Interviewer: The target is the DUF4097 domain-containing protein from Weissella cibaria.

Target sequence: MRLENVTGDTVKSEAENGATRLQNVTLKSAHITTDNGQVKLNNTTLTEMSDVTAENGQVVLQGVTAPGITIKTDSGYLTAQGFDLPAGAKDYQTGDQNKALHVQTTNGMIQLKK

Starting nanobody, numbered sequentially: EVQLVESGGGLVQPGGSLRLSCTASGMISRIYKMGWYRQAPGNQRELAATILELGTTYYADSVKGRFTISRDKNTVYLQMNSLKPEDTAVYYCHLRARVPGYGIGDYWGQGTQVTVSS

Predicted structure:
Amino acid sequence: MRLENVTGDTVKSEAENGATRLQNVTLKSAHITTDNGQVKLNNTTLTEMSDVTAENGQVVLQGVTAPGITIKTDSGYLTAQGFDLPAGAKDYQTGDQNKALHVQTTNGMIQLKK
Amino acid sequence: EVQLVESGGGLVQPGGSLRLSCTASGMISRIYKMGWYRQAPGNQRELAATILELGTTYYADSVKGRFTISRDKNTVYLQMNSLKPEDTAVYYCHLRARVPGYGIGDYWGQGTQVTVSS
């Protein structure tokens, strides 16, 4: 799934291996689930609770505006540029957790960039 | 075939408590999230609470502090305390799961009525 320059309400996406890309998008919420596909949110605003779940896929968040961001991995790793992420952390959260964009992977990497 | 069986609804006085449960059955290879949505007459279905695969929980502002979601394997629970008349709705169990042969999908229960009235 690819969305570019879209303003809307709620987006749901379910794919085993397909890539998901949101670029210059404004939504209330997004609910994205993939097994092995890459998920990239670029210059994207979310105003209500959203979630991204991947098993082995990589999740990249760049220029995301949301009430909060929570990232968590079981066996992958997290990177964050412009955020206070402790070394070796398996989770990180900032802002309003209840309205946050929640990102989880089992083995995939989560990359958070401003 | 995936089926969601809800229970625990009913009639309760304001300030009372109810506990909903929902069990997912069928050929499910992985559960990504489970949750509860609710729909009052004349309104759109809205998210009340959800729990993700790794245990992270979310609550609508209107229920935060009063409702608690939890999950044990294929069963999700919603403990509802300090119930108010505005909590009156049909509560729907929601599952996002991978099913062999069908991929990742969303599944819904038939709903259970919760009525909070004097």

Designer: Every structure and binding outcome here is a prediction from a modelled interface, not a measurement.

Interviewer: Is predicted binding diminished in the variant with Y58E and G103N?

Designer: Yes, diminished, so we keep the starting design. The binder's Tyr58, in CDR2, rests against the target's Met49 and His102, while Gly103, in CDR3, only grazes the target's Glu16. The variant has no reliable pose. Trading an aromatic ring for a charge may hurt, but the two replacements can't be separated.

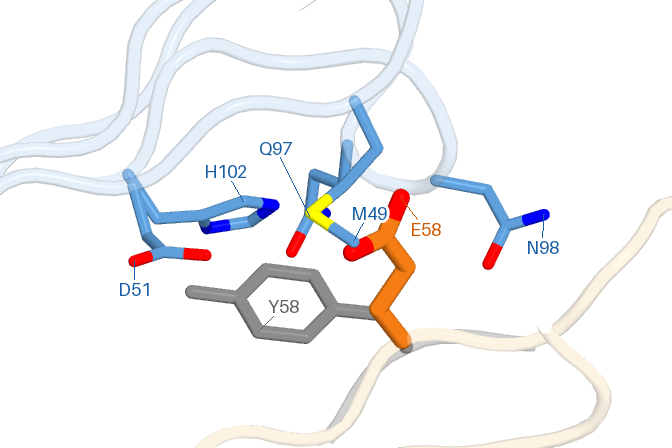
Y58E on the earlier pose near target Met49, Asn98 and His102, with the old side chain gray, the new one orange and target residues blue. Each close-up shows one of several predicted models, with close polar atoms joined by dashes; a bond that most other predictions lack is treated as absent in the text.

Interviewer: Is R30S predicted to be a gain-of-affinity replacement?

Designer: Yes, modelled affinity improves, making this the best design so far. In CDR1, Arg30 forms a salt bridge with the target's Glu55 and a hydrogen bond to its Thr106. Serine hardly reaches Glu55, but the binder's Tyr32 now lies against that residue, and its Leu52 meets the target's His102. Perhaps the shorter side chain lets its neighbours settle closer.

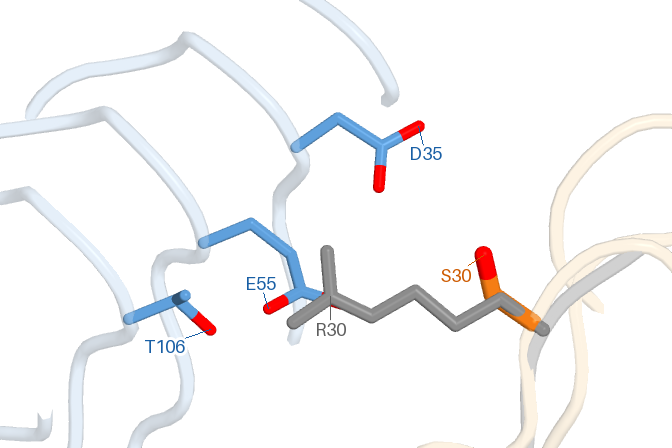
R30S beside target Asp35, Glu55 and Thr106.

Interviewer: True or false: the L54H variant and the best design so far are predicted to bind about equally?

Designer: False; it is predicted to bind far worse. Leu54, in CDR2, nestles among the target's Lys72, Thr73, Asp74 and Gln104, with backbone hydrogen bonds to Lys72 and Gln104. Histidine yields no dependable pose. Its flat, polar ring probably fits poorly, which could also disturb those backbone bonds.

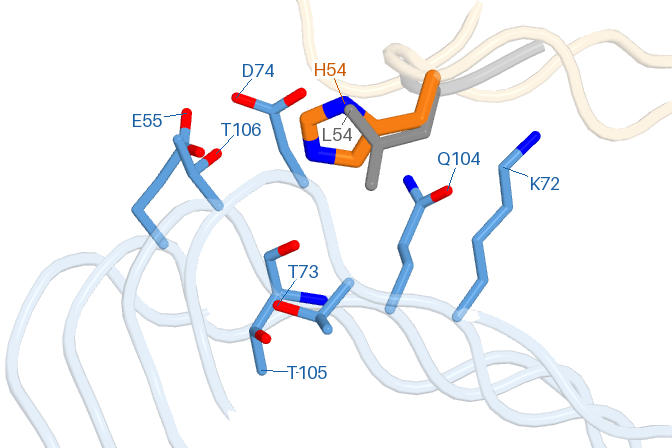
L54H on the earlier pose, near target Lys72, Thr73, Asp74 and Gln104.

Interviewer: Suppose L52A and R96K were present. Would we expect a poorer binder?

Designer: Yes, a much poorer one, with no convincing placement. Leu52, in CDR2, contacts the target's Asp51, His102 and Gln104. Arg96, in CDR3, pairs with the target's Glu14 and hydrogen-bonds to its Thr33 and His31 backbone. Alanine gives up bulk, and lysine keeps the charge but offers fewer hydrogen bonds. Either could be responsible.

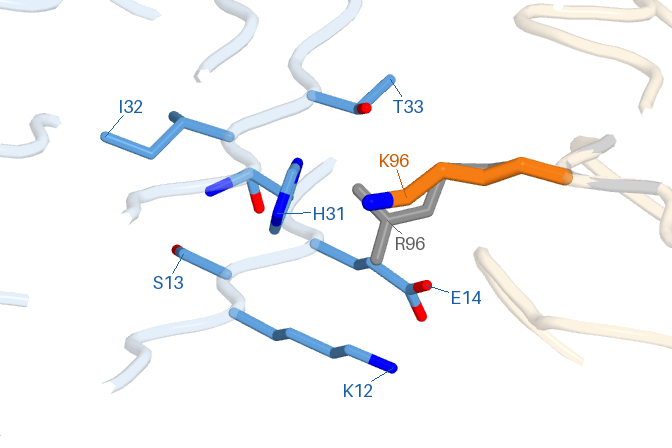
R96K on the earlier pose, near target Glu14, His31 and Thr33.

Interviewer: What happens to predicted affinity with L52D?

Designer: It falls sharply, and the pose becomes uncertain. Aspartate puts a negative charge where leucine touches the target's Asp51, so repulsion and lost nonpolar contact are both plausible causes.

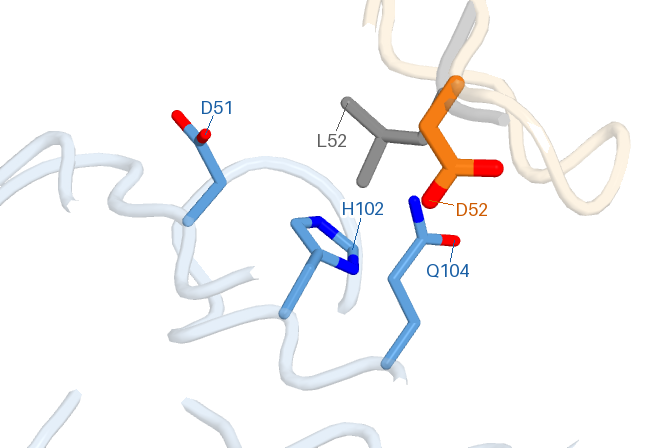
L52D on the earlier pose, near target Asp51, His102 and Gln104.

Interviewer: Does G105V diminish modelled binding?

Designer: Yes, it does. Gly105, in CDR3, just brushes the target's Glu14, and valine makes no consistent contact. That hardly explains the loss, though the loop may need glycine's flexibility.

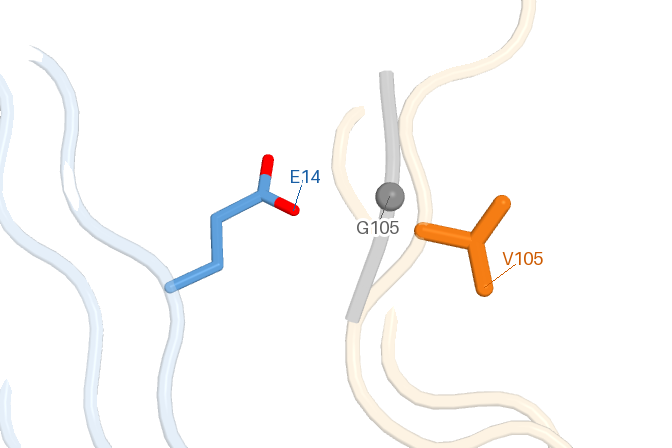
G105V beside target Glu14.

Interviewer: Do R98E and G103T together bring a predicted gain in affinity?

Designer: No, they greatly reduce it, leaving no trustworthy pose. The binder's Arg98, in CDR3, forms salt bridges with the target's Glu16 and Asp35, which would likely repel glutamate. But threonine also replaces the glycine near Glu16 and may stiffen the loop, so charge can't take all the blame.

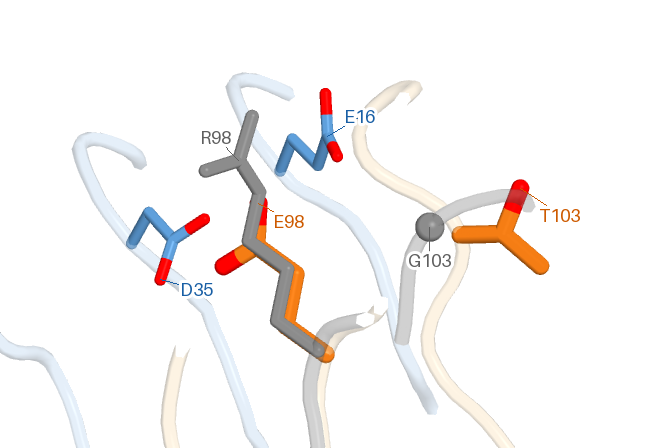
R98E and G103T on the earlier pose, near target Glu16 and Asp35.

Interviewer: I claim I104R leaves predicted binding about equal to the best design so far. True or false?

Designer: False; the prediction is far worse. The binder's Ile104, in CDR3, lies across the target's Glu14, Thr33 and Thr34. Arginine might seem suited to this acidic region, yet it produces no settled pose. A compact, nonpolar side chain apparently fits better.

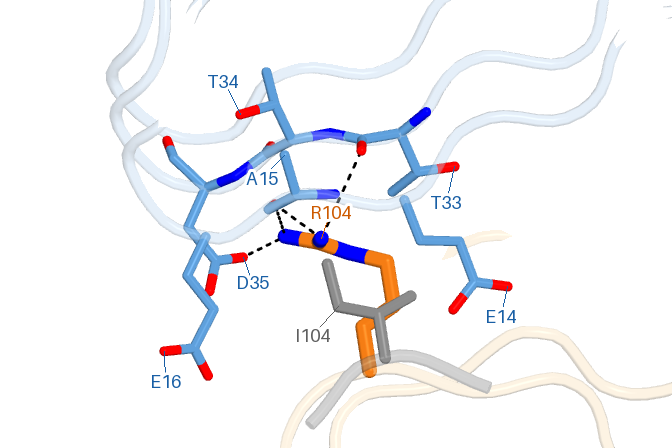
I104R near target Glu14, Glu16, Thr33 and Thr34.

Interviewer: With L52D and E53L together, would the modelled binder be poorer?

Designer: Yes, poorer. Asp52 hydrogen-bonds to the target's Gln104 but lacks leucine's contacts with Asp51 and His102, and the binder's Tyr59 loses its backbone bond to the target's Asn98. Next door in CDR2, Leu53 removes a negative charge near the target's Glu55 and rests on its Thr53. The setback is smaller than with L52D alone, suggesting that Leu53 partly compensates.

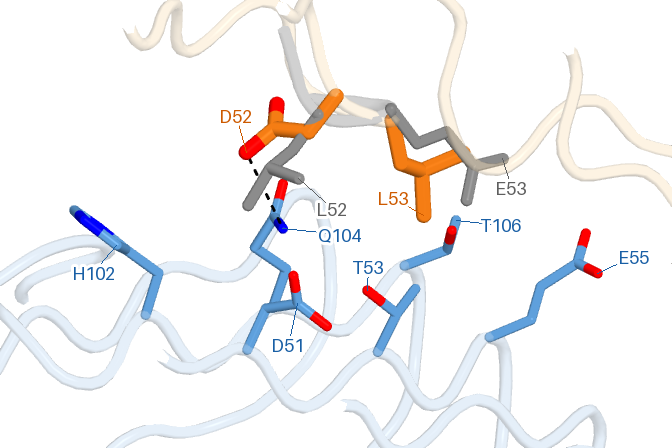
L52D and E53L near target Asp51, Thr53, Glu55, His102 and Gln104.

Interviewer: What does L52F do to predicted affinity?

Designer: It rises greatly, and this becomes the best design so far. Of leucine's partners, phenylalanine keeps only the target's His102, and the pose shifts. The binder's Tyr32 moves from the target's Thr33 and Glu55 to its Gln104 and Thr106, while the binder's Glu53 leaves Glu55 for the target's Lys72. The gain may reflect both an aromatic ring against histidine and relief of repulsion.

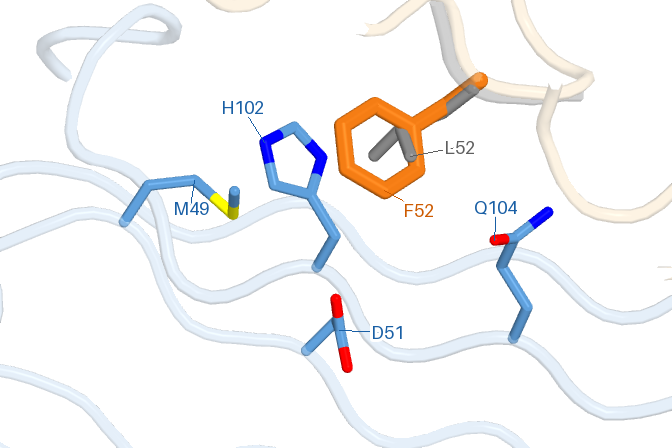
L52F near target Met49, Asp51, His102 and Gln104, with the old binder laid onto the new pose.

Interviewer: Is computed binding diminished with Y59W?

Designer: Yes, diminished. Tyr59, in CDR2, bonds to the target's Asn98 through its backbone. Tryptophan keeps that bond and adds packing against Asn98, so the contacts don't account for the decline.

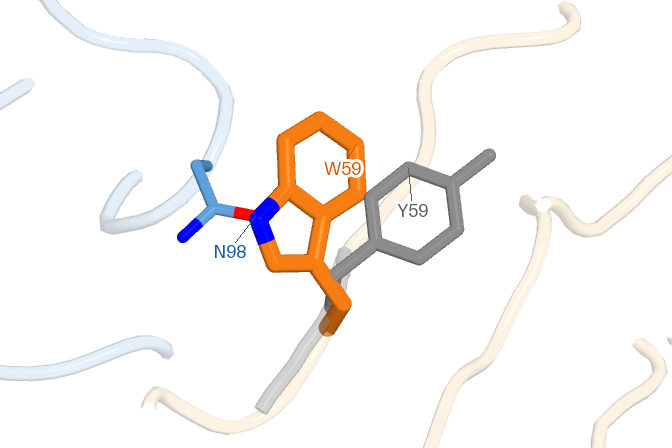
Y59W beside target Asn98.

Interviewer: Is the pair F52L and E53Y expected to gain affinity?

Designer: No, expected affinity drops. Leu52 touches the target's Asp51 and His102. Tyr53 gives up glutamate's salt bridge to the target's Lys72, instead lying against its Thr53 and Gln104 and hydrogen-bonding to Glu55 and Thr106. The pose shifts too. Undoing the helpful phenylalanine is a likely cost, so tyrosine's own effect stays unclear.

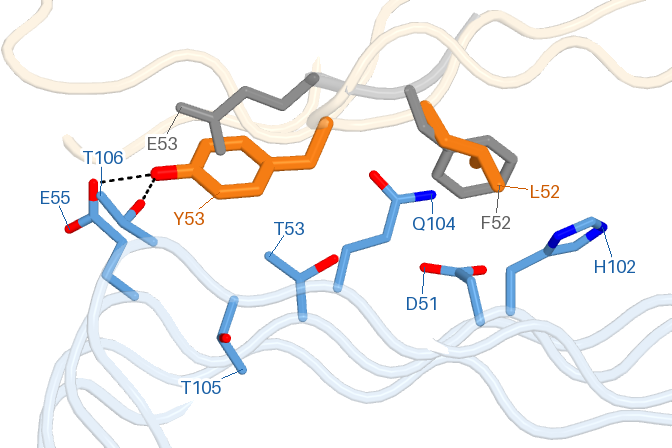
F52L and E53Y near target Asp51, Thr53, Glu55 and His102, with the old binder laid onto the new pose.

Interviewer: True or false: a variant with E53P and Y58D roughly matches the best design so far in predicted binding?

Designer: False; it is predicted to be far worse. Pro53 touches the target's Lys72 and Gln104 but cannot form the salt bridge. Asp58 keeps tyrosine's contact with the target's Met49 but loses Asn98, as does the backbone of the binder's Tyr59. Proline's rigidity, the missing ring or both could be at fault.

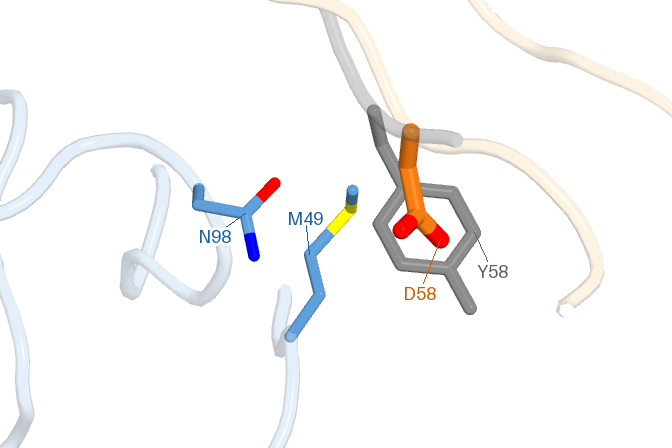
Y58D near target Met49 and Asn98.

Interviewer: Suppose we had E53L and R98K. Would the prediction be a poorer binder?

Designer: No, a better one, and it is now the best design so far. Leu53 gives up the salt bridge to the target's Lys72 but escapes the like charge of Asp74. In a shifted pose, it fits against the target's Thr53, Gln104 and Thr105, with a backbone bond to Gln104. The binder's Lys98 pairs with the target's Asp35, where arginine had most recently paired with Glu55. The binder's Ser30 and Tyr32 now hydrogen-bond to Glu55. Leucine's earlier showing hints that it helps, but this variant isolates neither replacement.

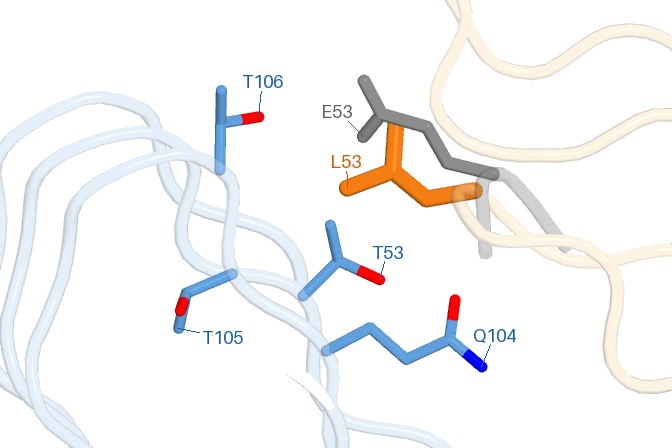
E53L near target Thr53, Gln104, Thr105 and Thr106, with the old binder laid onto the new pose.

Interviewer: What happens to modelled affinity when Y58M is introduced?

Designer: It falls steeply. Methionine still touches the target's Met49 and Asn98, but the binder's Leu53 loses its packing against the target's Gln104 and Thr105, and the binder's Thr56 loses a hydrogen bond to the target's His102. Tyrosine's rigid ring may hold all of CDR2 in position.

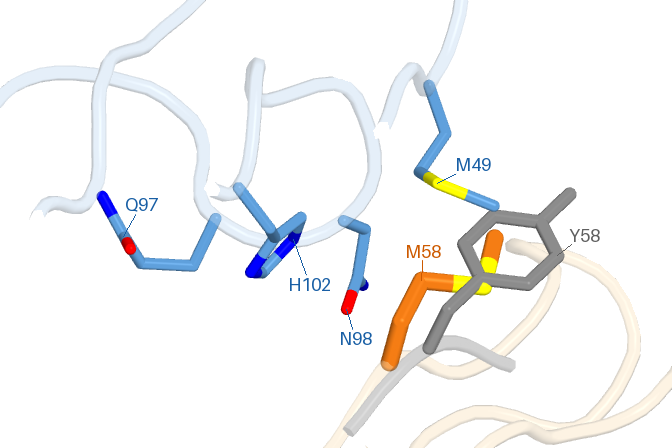
Y58M near target Met49, Gln97, Asn98 and His102.

Interviewer: Is predicted binding diminished by Y32G?

Designer: No, it is about the same, so we retain tyrosine. In CDR1, Tyr32 covers the target's Thr33, Thr53 and Glu55, while glycine scarcely reaches Thr53. The binder's Arg96 gains a bond to the target's Ser13 backbone and moves away from the like charge of Lys12, which may offset the loss.

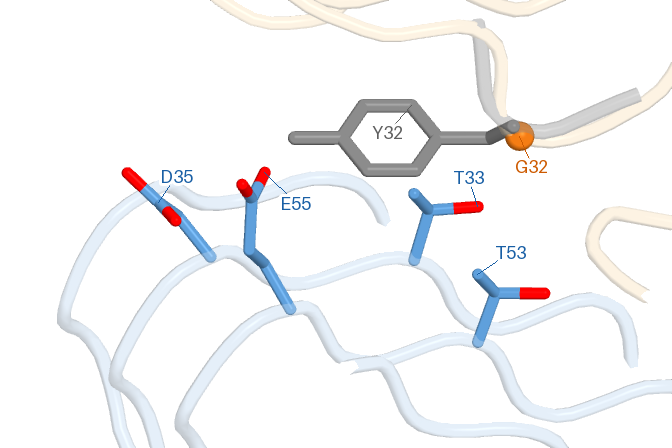
Y32G near target Thr33, Asp35, Thr53 and Glu55.

Interviewer: Is K98N a gain-of-affinity replacement in the predictions?

Designer: No, predicted affinity is essentially unchanged, and lysine stays. Asparagine loses the salt bridge to the target's Asp35 and only skims it and Glu16. That bridge seems to add little, perhaps because water competes for both charges.

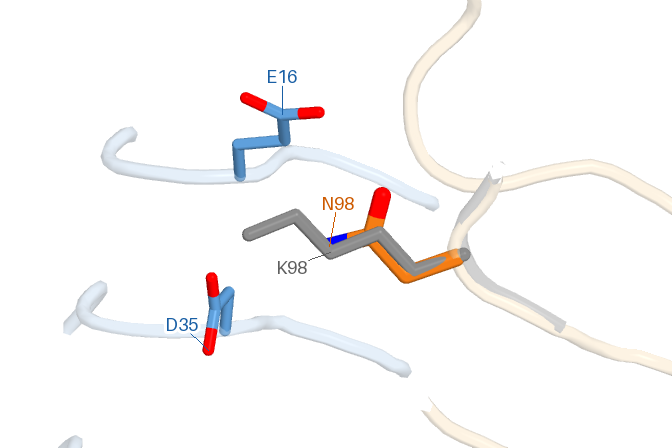
K98N near target Glu16 and Asp35.

Interviewer: Which design is best overall?

Designer: The one carrying R30S, L52F, E53L and R98K. It has a confidently modelled interface and is predicted to bind far better than the start.

Its sequence is: EVQLVESGGGLVQPGGSLRLSCTASGMISSIYKMGWYRQAPGNQRELAATIFLLGTTYYADSVKGRFTISRDKNTVYLQMNSLKPEDTAVYYCHLRAKVPGYGIGDYWGQGTQVTVSS

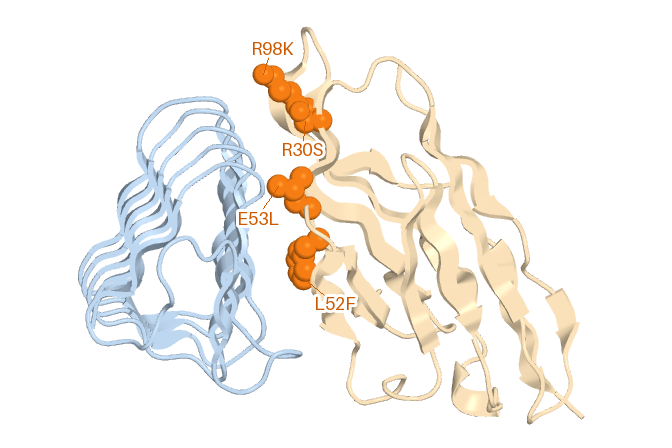
The whole final complex, with the target pale blue, the binder pale orange and side chains that differ from the start as orange spheres.

Interviewer: So what does this target want from a binder?

Designer: The predictions favor nonpolar and aromatic CDR2 side chains across the target's strands. That means Phe52 against the target's Met49, Asp51 and His102, Leu54 between its Lys72 and Gln104, and Tyr58 on its Met49 and Asn98. Leucine probably suits binder position 53 as well.

In CDR3 they favor compact Ile104 over the target's Thr33 and Thr34, and glycine at 105. Arg96, paired with the target's Glu14, seems worth keeping, though it is never replaced alone. In CDR1, serine does better than arginine at 30, while binder positions 32 and 98 each tolerate losing their main contacts.

They disfavor aspartate at binder position 52, histidine at 54, losing the ring at 58, tryptophan at 59 and arginine at 104. Acids at 58 and 98 look risky too, though they appear only alongside other replacements. Overall, the predictions reward a close fit more consistently than salt bridges.